Student: The target is a CHC2 zinc finger domain-containing protein from Lachnospiraceae, possibly just one domain of it, with this sequence: MSIFAKVKERVTAIDAFRYYGIAVNNKGMCCCPFHNDKHPSMKVDNRYHCFACGADGDVIDFVSNYFGLSIIDSVKKLNEDFFLGIEFGYDNGKTYR

The binder is a nanobody that starts as: QVQLVETGGGLVQPGGSLKLSCAASGSISSFDFLGWYRQAPGKQRELVATMASDGTTNSEDSVKGRFTISRDNAKNTVYLQMNSLKPEDTAVYYCNAVDVGYDFDMYWGQGTQVTVSS

Structure prediction before any mutation:
Amino acid sequence: MSIFAKVKERVTAIDAFRYYGIAVNNKGMCCCPFHNDKHPSMKVDNRYHCFACGADGDVIDFVSNYFGLSIIDSVKKLNEDFFLGIEFGYDNGKTYR
Amino acid sequence: QVQLVETGGGLVQPGGSLKLSCAASGSISSFDFLGWYRQAPGKQRELVATMASDGTTNSEDSVKGRFTISRDNAKNTVYLQMNSLKPEDTAVYYCNAVDVGYDFDMYWGQGTQVTVSS
């Protein structure tokens, strides 16, 4: 299982939204962080989709777009911030289960 | 519970125009978002254009300047004017209506085929 799959298995988009300070209501709706939005226009669960601007993705896409990070740096950030303990094996490159 | 029915699709030559209509079985004025999506064979459904309840519109970059979403609340109908059509616009086009108020409700039409070919 790739490091990308391991992260997505353990952190949902809604988990990350809440951790990084985006309020998500009981219906899974939030104000979209990718356009100037005063009303909830984005549905978030394991993925996100904005009905106003079309922003869409998984938790890694969210971190990449929200913080302006590469995909690999987004995975590293999620690993660190959520204490996932995923090893990035430069010395062997092996994928954990 | 609102039903949406798309019409106006068909075969058109590159550079041509079509106007899609989406007739709703009930009032469209209360929806927070009205939209058009499309799905080409082997591809994911993608946003084409949306209109918020305040009239603000947004459209995908590839259709900006060519496609315009509009509505007629009296007729409970949403439109997509498609100009300067290209073969890559070939897809099934779906109407969408979203109410994010007290309960989240989302409605889709059955779709209408648009084919752009020489």

Where do they meet?

Tutor: On a patch of target strands and loops around F51. With each chain numbered sequentially, the binder's F33, T50, V98, F104 and M106 all lie against that ring. Binder Y37 hydrogen-bonds to target H49, while the CDR3 loop reaches target M29 and K27. These structures, and every verdict on whether a substitution strengthens, weakens or maintains binding, are computed rather than measured.

Student: The first trial is Y102->R, in CDR3. What happens?

Tutor: It is predicted to be harmless, with no real gain. Y102 only grazes target K27, and the arginine finds no lasting partner, so this side chain seems to contribute little. The starting design stays.

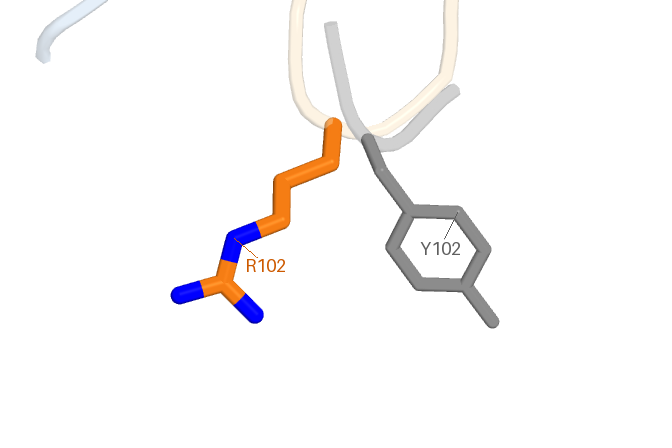
Y102->R, with the old side chain gray and the new one orange; target residues, blue in these close-ups, are too distant to appear here. In every panel, a dashed line is a polar contact in that particular model; the text counts only contacts that most of the models share.

Student: What about N96->M, at the base of CDR3?

Tutor: That gives a better predicted binder, which becomes the best design so far. Asparagine hardly reaches target F51, whereas methionine rests against it, as binder L47 now does too. Binder V100 gains contact with target K27, though T50 loses its hydrogen bond to the backbone of target A52. A flexible, nonpolar side chain probably suits the aromatic ring better than a short amide does.

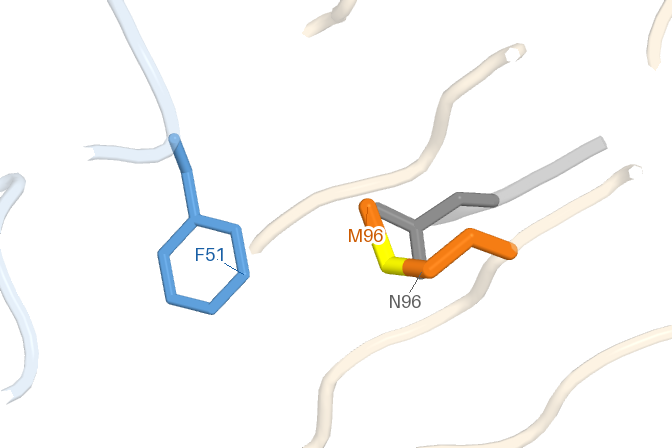
N96->M beside target F51.

Student: And N58->R, in CDR2?

Tutor: It is expected to hurt badly and is dropped. N58 touches target A52 and hydrogen-bonds to its backbone. With arginine, the binder cannot be placed reliably, so there are no new contacts to interpret. A long, charged side chain may fit poorly here.

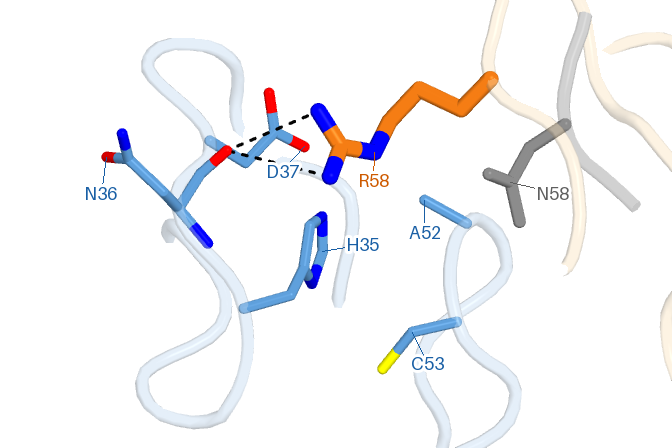
N58->R with target H35, N36, D37, A52 and C53.

Student: How does G101->R fare in CDR3?

Tutor: In this design it is predicted to be very harmful, and glycine stays. G101 makes a backbone hydrogen bond to target K27, while the variant has no trustworthy bound arrangement. That leaves the cause uncertain.

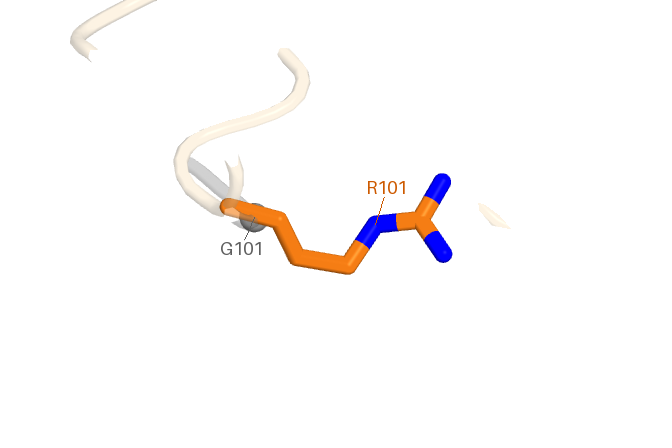
G101->R, with the variant laid onto the earlier design's pose and no target residue near enough to draw.

Student: What does F33->W do in CDR1?

Tutor: It is predicted to stabilize the complex greatly, and it joins M96 in the best design so far. Just before the substitution, F33 lies against target S41 and F51. Tryptophan keeps both and also reaches target A52, although binder N58 loses its hydrogen bond to that residue's backbone. The broader indole ring plausibly covers this patch more fully.

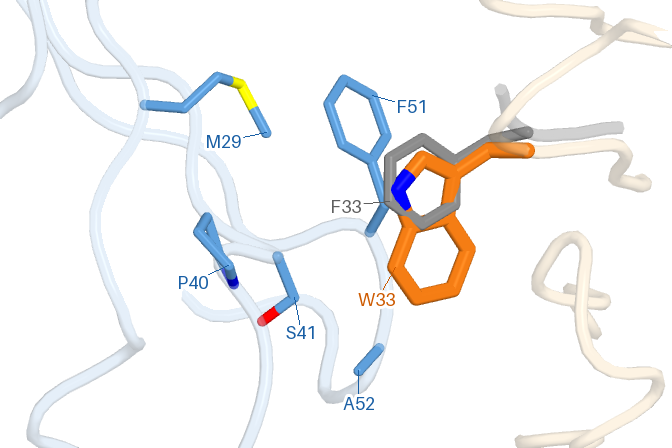
F33->W among target M29, P40, S41, F51 and A52.

Student: And the same exchange in CDR3, F104->W?

Tutor: This one is a much poorer predicted binder, so it is set aside. F104 sits against target M29, K43 and F51. Tryptophan retains those neighbors and adds a hydrogen bond to the backbone of target K27, while binder V100 loses contact with that lysine. The larger ring may disturb the loop's fit, but the contacts alone don't explain so large a drop.

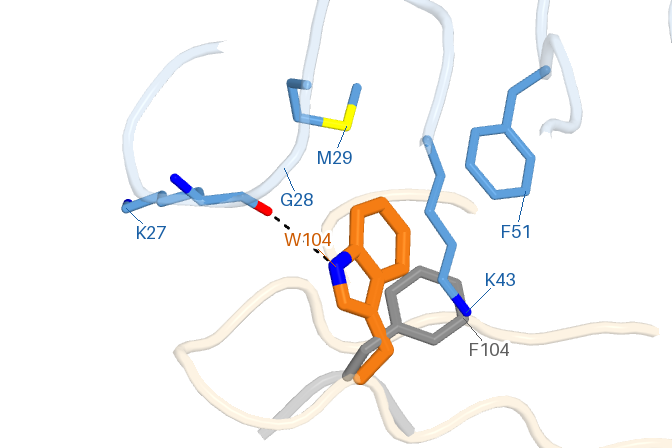
F104->W with target K27, G28, M29, K43 and F51, the old binder laid onto the new pose.

Student: What comes of N58->E?

Tutor: It is predicted to destabilize the complex severely, and N58 remains. Both side chains touch target A52, so no lost contact accounts for it. One possibility is that a negative charge is unwelcome near the target loop carrying D37, or is costly to shield from water without a partner.

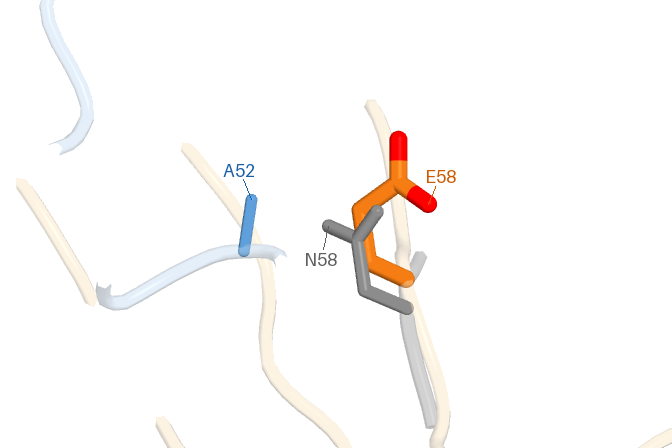
N58->E next to target A52.

Student: How about V100->I, in CDR3?

Tutor: Predicted binding is essentially unchanged. Valine contacts target K27, and isoleucine, one carbon larger, also reaches target M29. The position apparently accepts either branched side chain, but the added contact brings no clear benefit, so valine is kept.

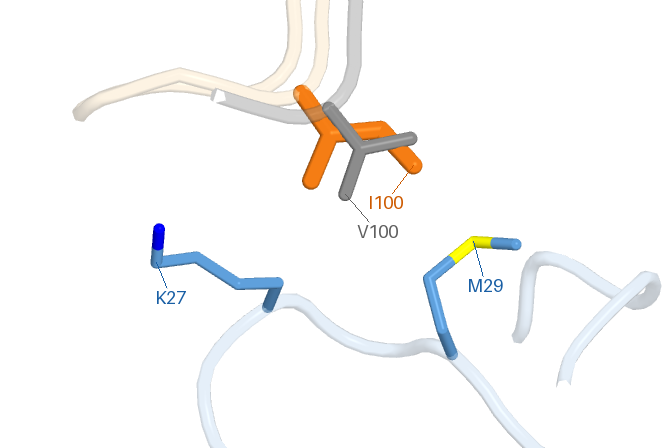
V100->I with target K27 and M29.

Student: What does the trial of F104->Y show?

Tutor: The substitution is expected to hurt and is not adopted. Tyrosine still meets target K43 and F51 but gives up M29, and binder G101 loses its backbone hydrogen bond to target K27. Tyrosine and tryptophan both add bulk and a polar group, which suggests that this spot prefers the plain ring of phenylalanine.

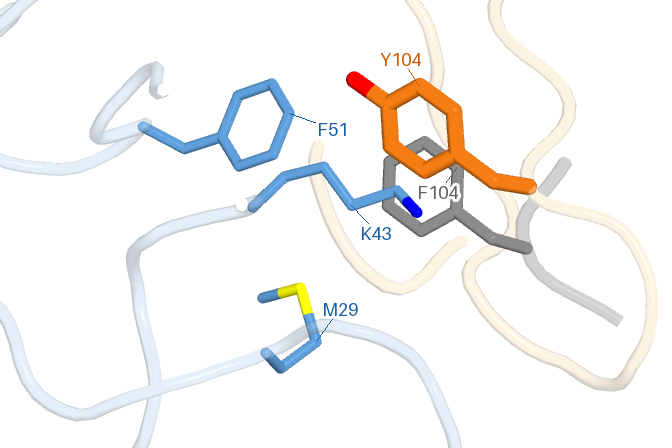
F104->Y with target M29, K43 and F51.

Student: Over in CDR2, what about T50->W?

Tutor: It is predicted to be very harmful, so threonine stays. T50 lies against target F51 and hydrogen-bonds to its backbone. Tryptophan meets target H39 instead, and the binder shifts. Binder Y37 leaves target H49 for the backbone of F51, binder L47 trades target F51 for A52, and binder D32 gains a salt bridge to target K27. The likely reading is that the ring is too large for the original arrangement and the new contacts don't repay the loss.

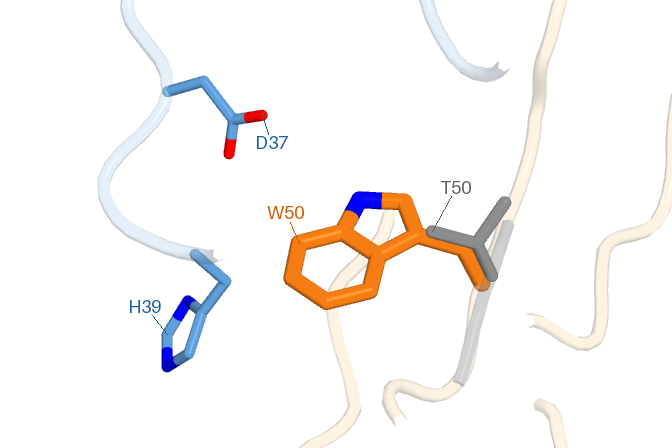
T50->W with target D37 and H39, the old binder laid onto the new pose.

Student: And M106->Q, toward the end of CDR3?

Tutor: That is expected neither to help nor to hurt, and methionine is retained. M106 rests on target F51, which glutamine only brushes. This contact seems dispensable, perhaps because other binder side chains already surround the ring.

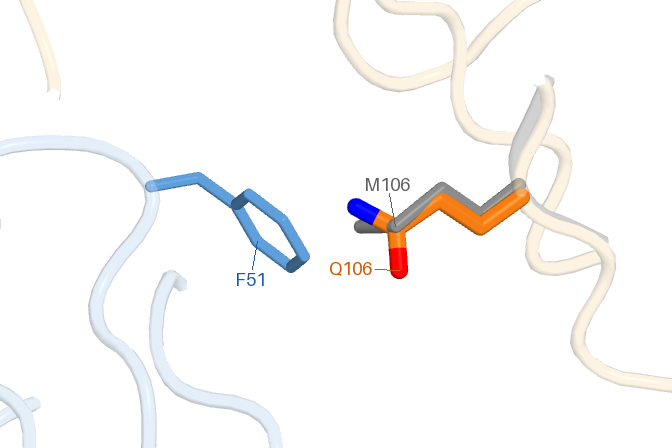
M106->Q beside target F51.

Student: What happens with W33->Y?

Tutor: The result is a far poorer predicted binder, and W33 stays. Tryptophan spans target S41, F51 and A52, whereas the tyrosine variant yields no dependable model of the complex. An aromatic ring alone is apparently not enough. The indole's breadth may matter, and tyrosine's hydroxyl may be badly placed, though no reliable structure confirms either idea.

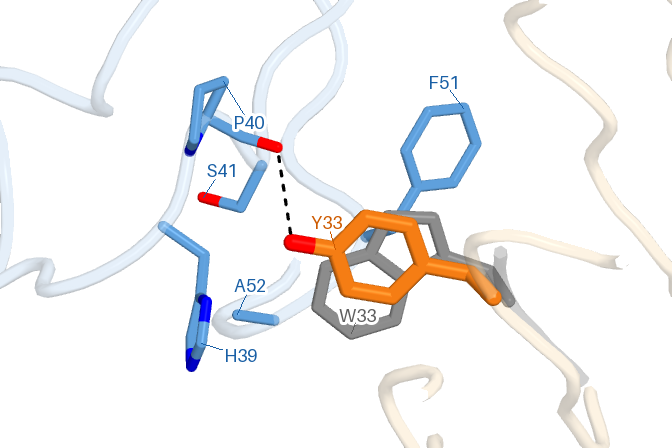
W33->Y with target H39, P40, S41, F51 and A52.

Student: How does G101->R do on the best design so far?

Tutor: This time it is predicted to be helpful, and it is carried forward. Arginine keeps glycine's backbone hydrogen bond to target K27, and binder V100 swaps its packing against that lysine for a backbone hydrogen bond. The arginine side chain has no evident partner, so the gain may come from the loop's shape. Only F33->W separates this variant from the earlier one with R101. Perhaps W33 anchors the binder enough to accommodate the change, but the earlier model was uncertain, so the reversal deserves caution.

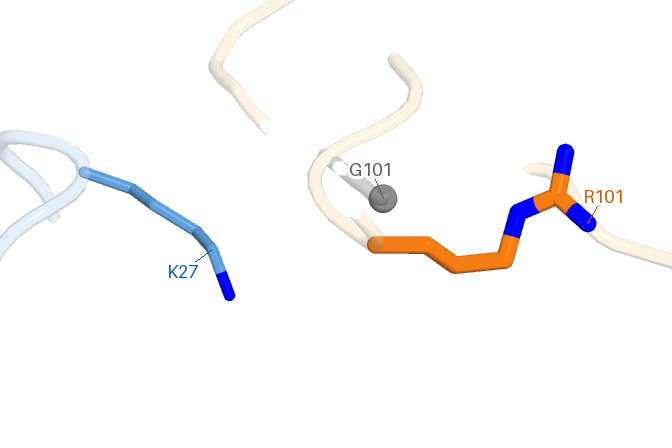
G101->R beside target K27.

Student: And N58->R, with W33 and R101 in place?

Tutor: It is again expected to hurt severely and is left out. N58 touches target A52, and with arginine the binder once more has no convincing placement. Seeing this in two backgrounds points toward a problem with arginine at this position.

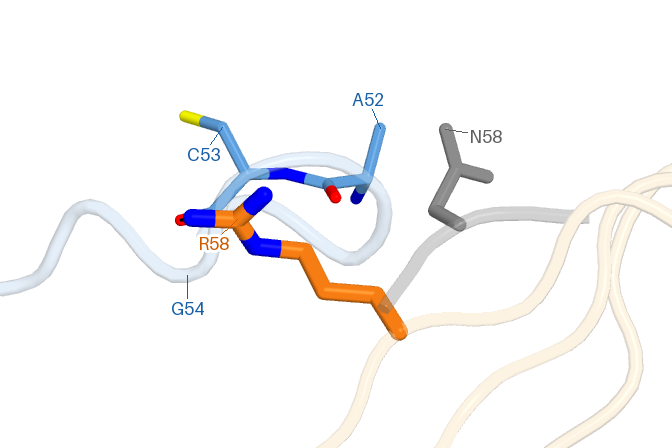
N58->R with target A52, C53 and G54.

Student: What is the outcome of T50->S?

Tutor: It is predicted to be harmless, though it doesn't displace threonine. Serine preserves the hydrogen bond to the backbone of target F51 but no longer packs against that residue, and neither does binder L47. Binder W33 gains a hydrogen bond to the backbone of target P40. Set beside the tryptophan result, this suggests that small size and a hydroxyl matter more than threonine's methyl group.

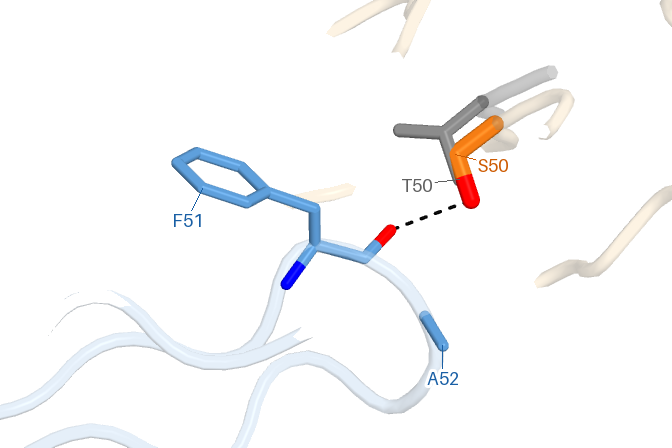
T50->S with target F51 and A52.

Student: How about N58->Y?

Tutor: It is predicted to stabilize the complex and enters the best design so far. Tyrosine keeps asparagine's contact with target A52 and adds hydrogen bonds to target D37 and H39. That histidine also gains contacts from W33 and the binder's own A52, plus a hydrogen bond from binder D54. A rigid, uncharged ring tipped with a hydroxyl seems to have the reach and chemistry to engage this polar loop.

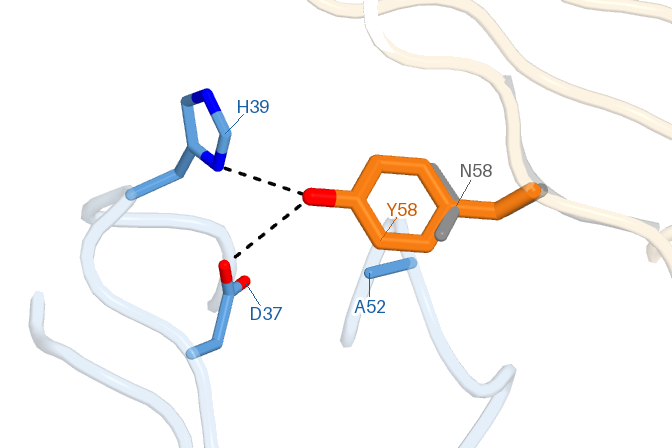
N58->Y with target D37, H39 and A52.

Student: What does Y58->W do?

Tutor: It makes a much poorer predicted binder, so tyrosine is kept. Y58 hydrogen-bonds to target D37 and H39 and touches target A52, while the tryptophan variant cannot be positioned with confidence. Tryptophan is wider and lacks the hydroxyl, so I infer that tyrosine's advantage lies in its shape and hydrogen bonding more than in aromatic bulk.

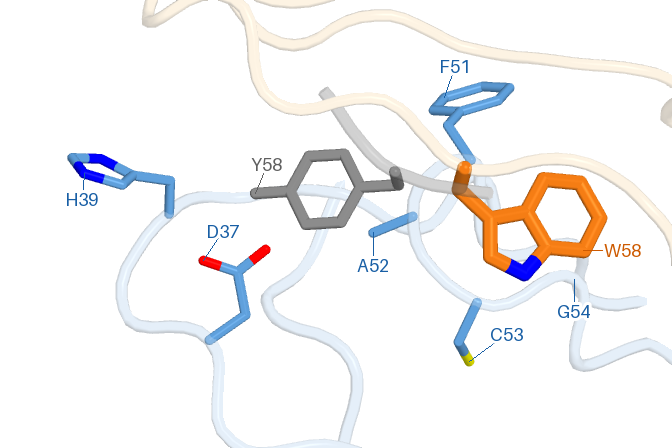
Y58->W among target D37, H39, F51, A52, C53 and G54.

Student: And D103->E, in CDR3?

Tutor: It is predicted to be neutral, and aspartate stays. D103 forms a salt bridge with target K27 in the starting design, but by now it only skims that lysine. Glutamate does the same despite its extra length, which may be why little changes.

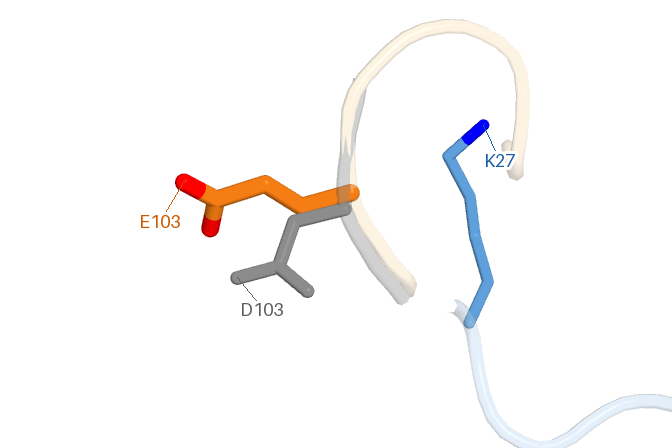
D103->E near target K27.

Student: Which design comes out best overall?

Tutor: The one carrying F33->W, N58->Y, N96->M and G101->R. It is a far better predicted binder than the start, and its interface is modelled with confidence. Its sequence is: QVQLVETGGGLVQPGGSLKLSCAASGSISSFDWLGWYRQAPGKQRELVATMASDGTTYSEDSVKGRFTISRDNAKNTVYLQMNSLKPEDTAVYYCMAVDVRYDFDMYWGQGTQVTVSS

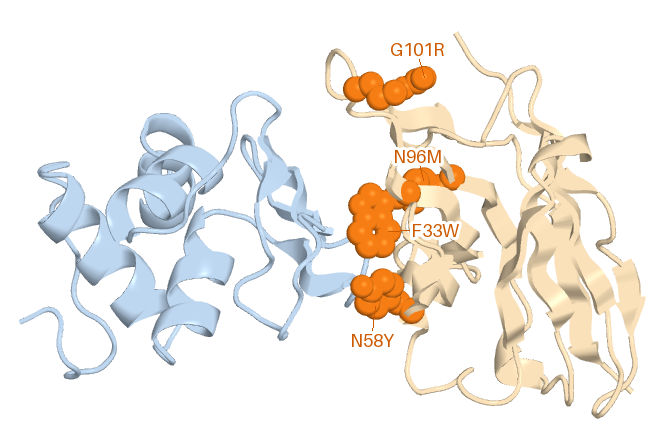
The whole final complex, with the target pale blue, the binder pale orange and the side chains that differ from the start as orange spheres.

Student: So what does this target want from a binder?

Tutor: The predictions favor a largely nonpolar surround for target F51, with tryptophan at binder position 33, methionine at 96 and phenylalanine at 104, alongside L47 and V98. Position 50 does best with a small hydroxyl side chain that bonds to the target backbone. Around that core, they favor well-placed hydrogen bonds: tyrosine at 58 reaching target D37 and H39, and the backbone of binder V100 and R101 meeting target K27, with the arginine helping only in the design that has W33. Binder Y37 holds its bond to target H49, though no substitution tests it directly.

Binder positions 100, 102, 103 and 106 tolerate the substitutions tried. The choices predicted to weaken binding, and so the ones to avoid, are tyrosine at 33, tryptophan at 50, tyrosine or tryptophan at 104, and arginine, glutamate or tryptophan at 58.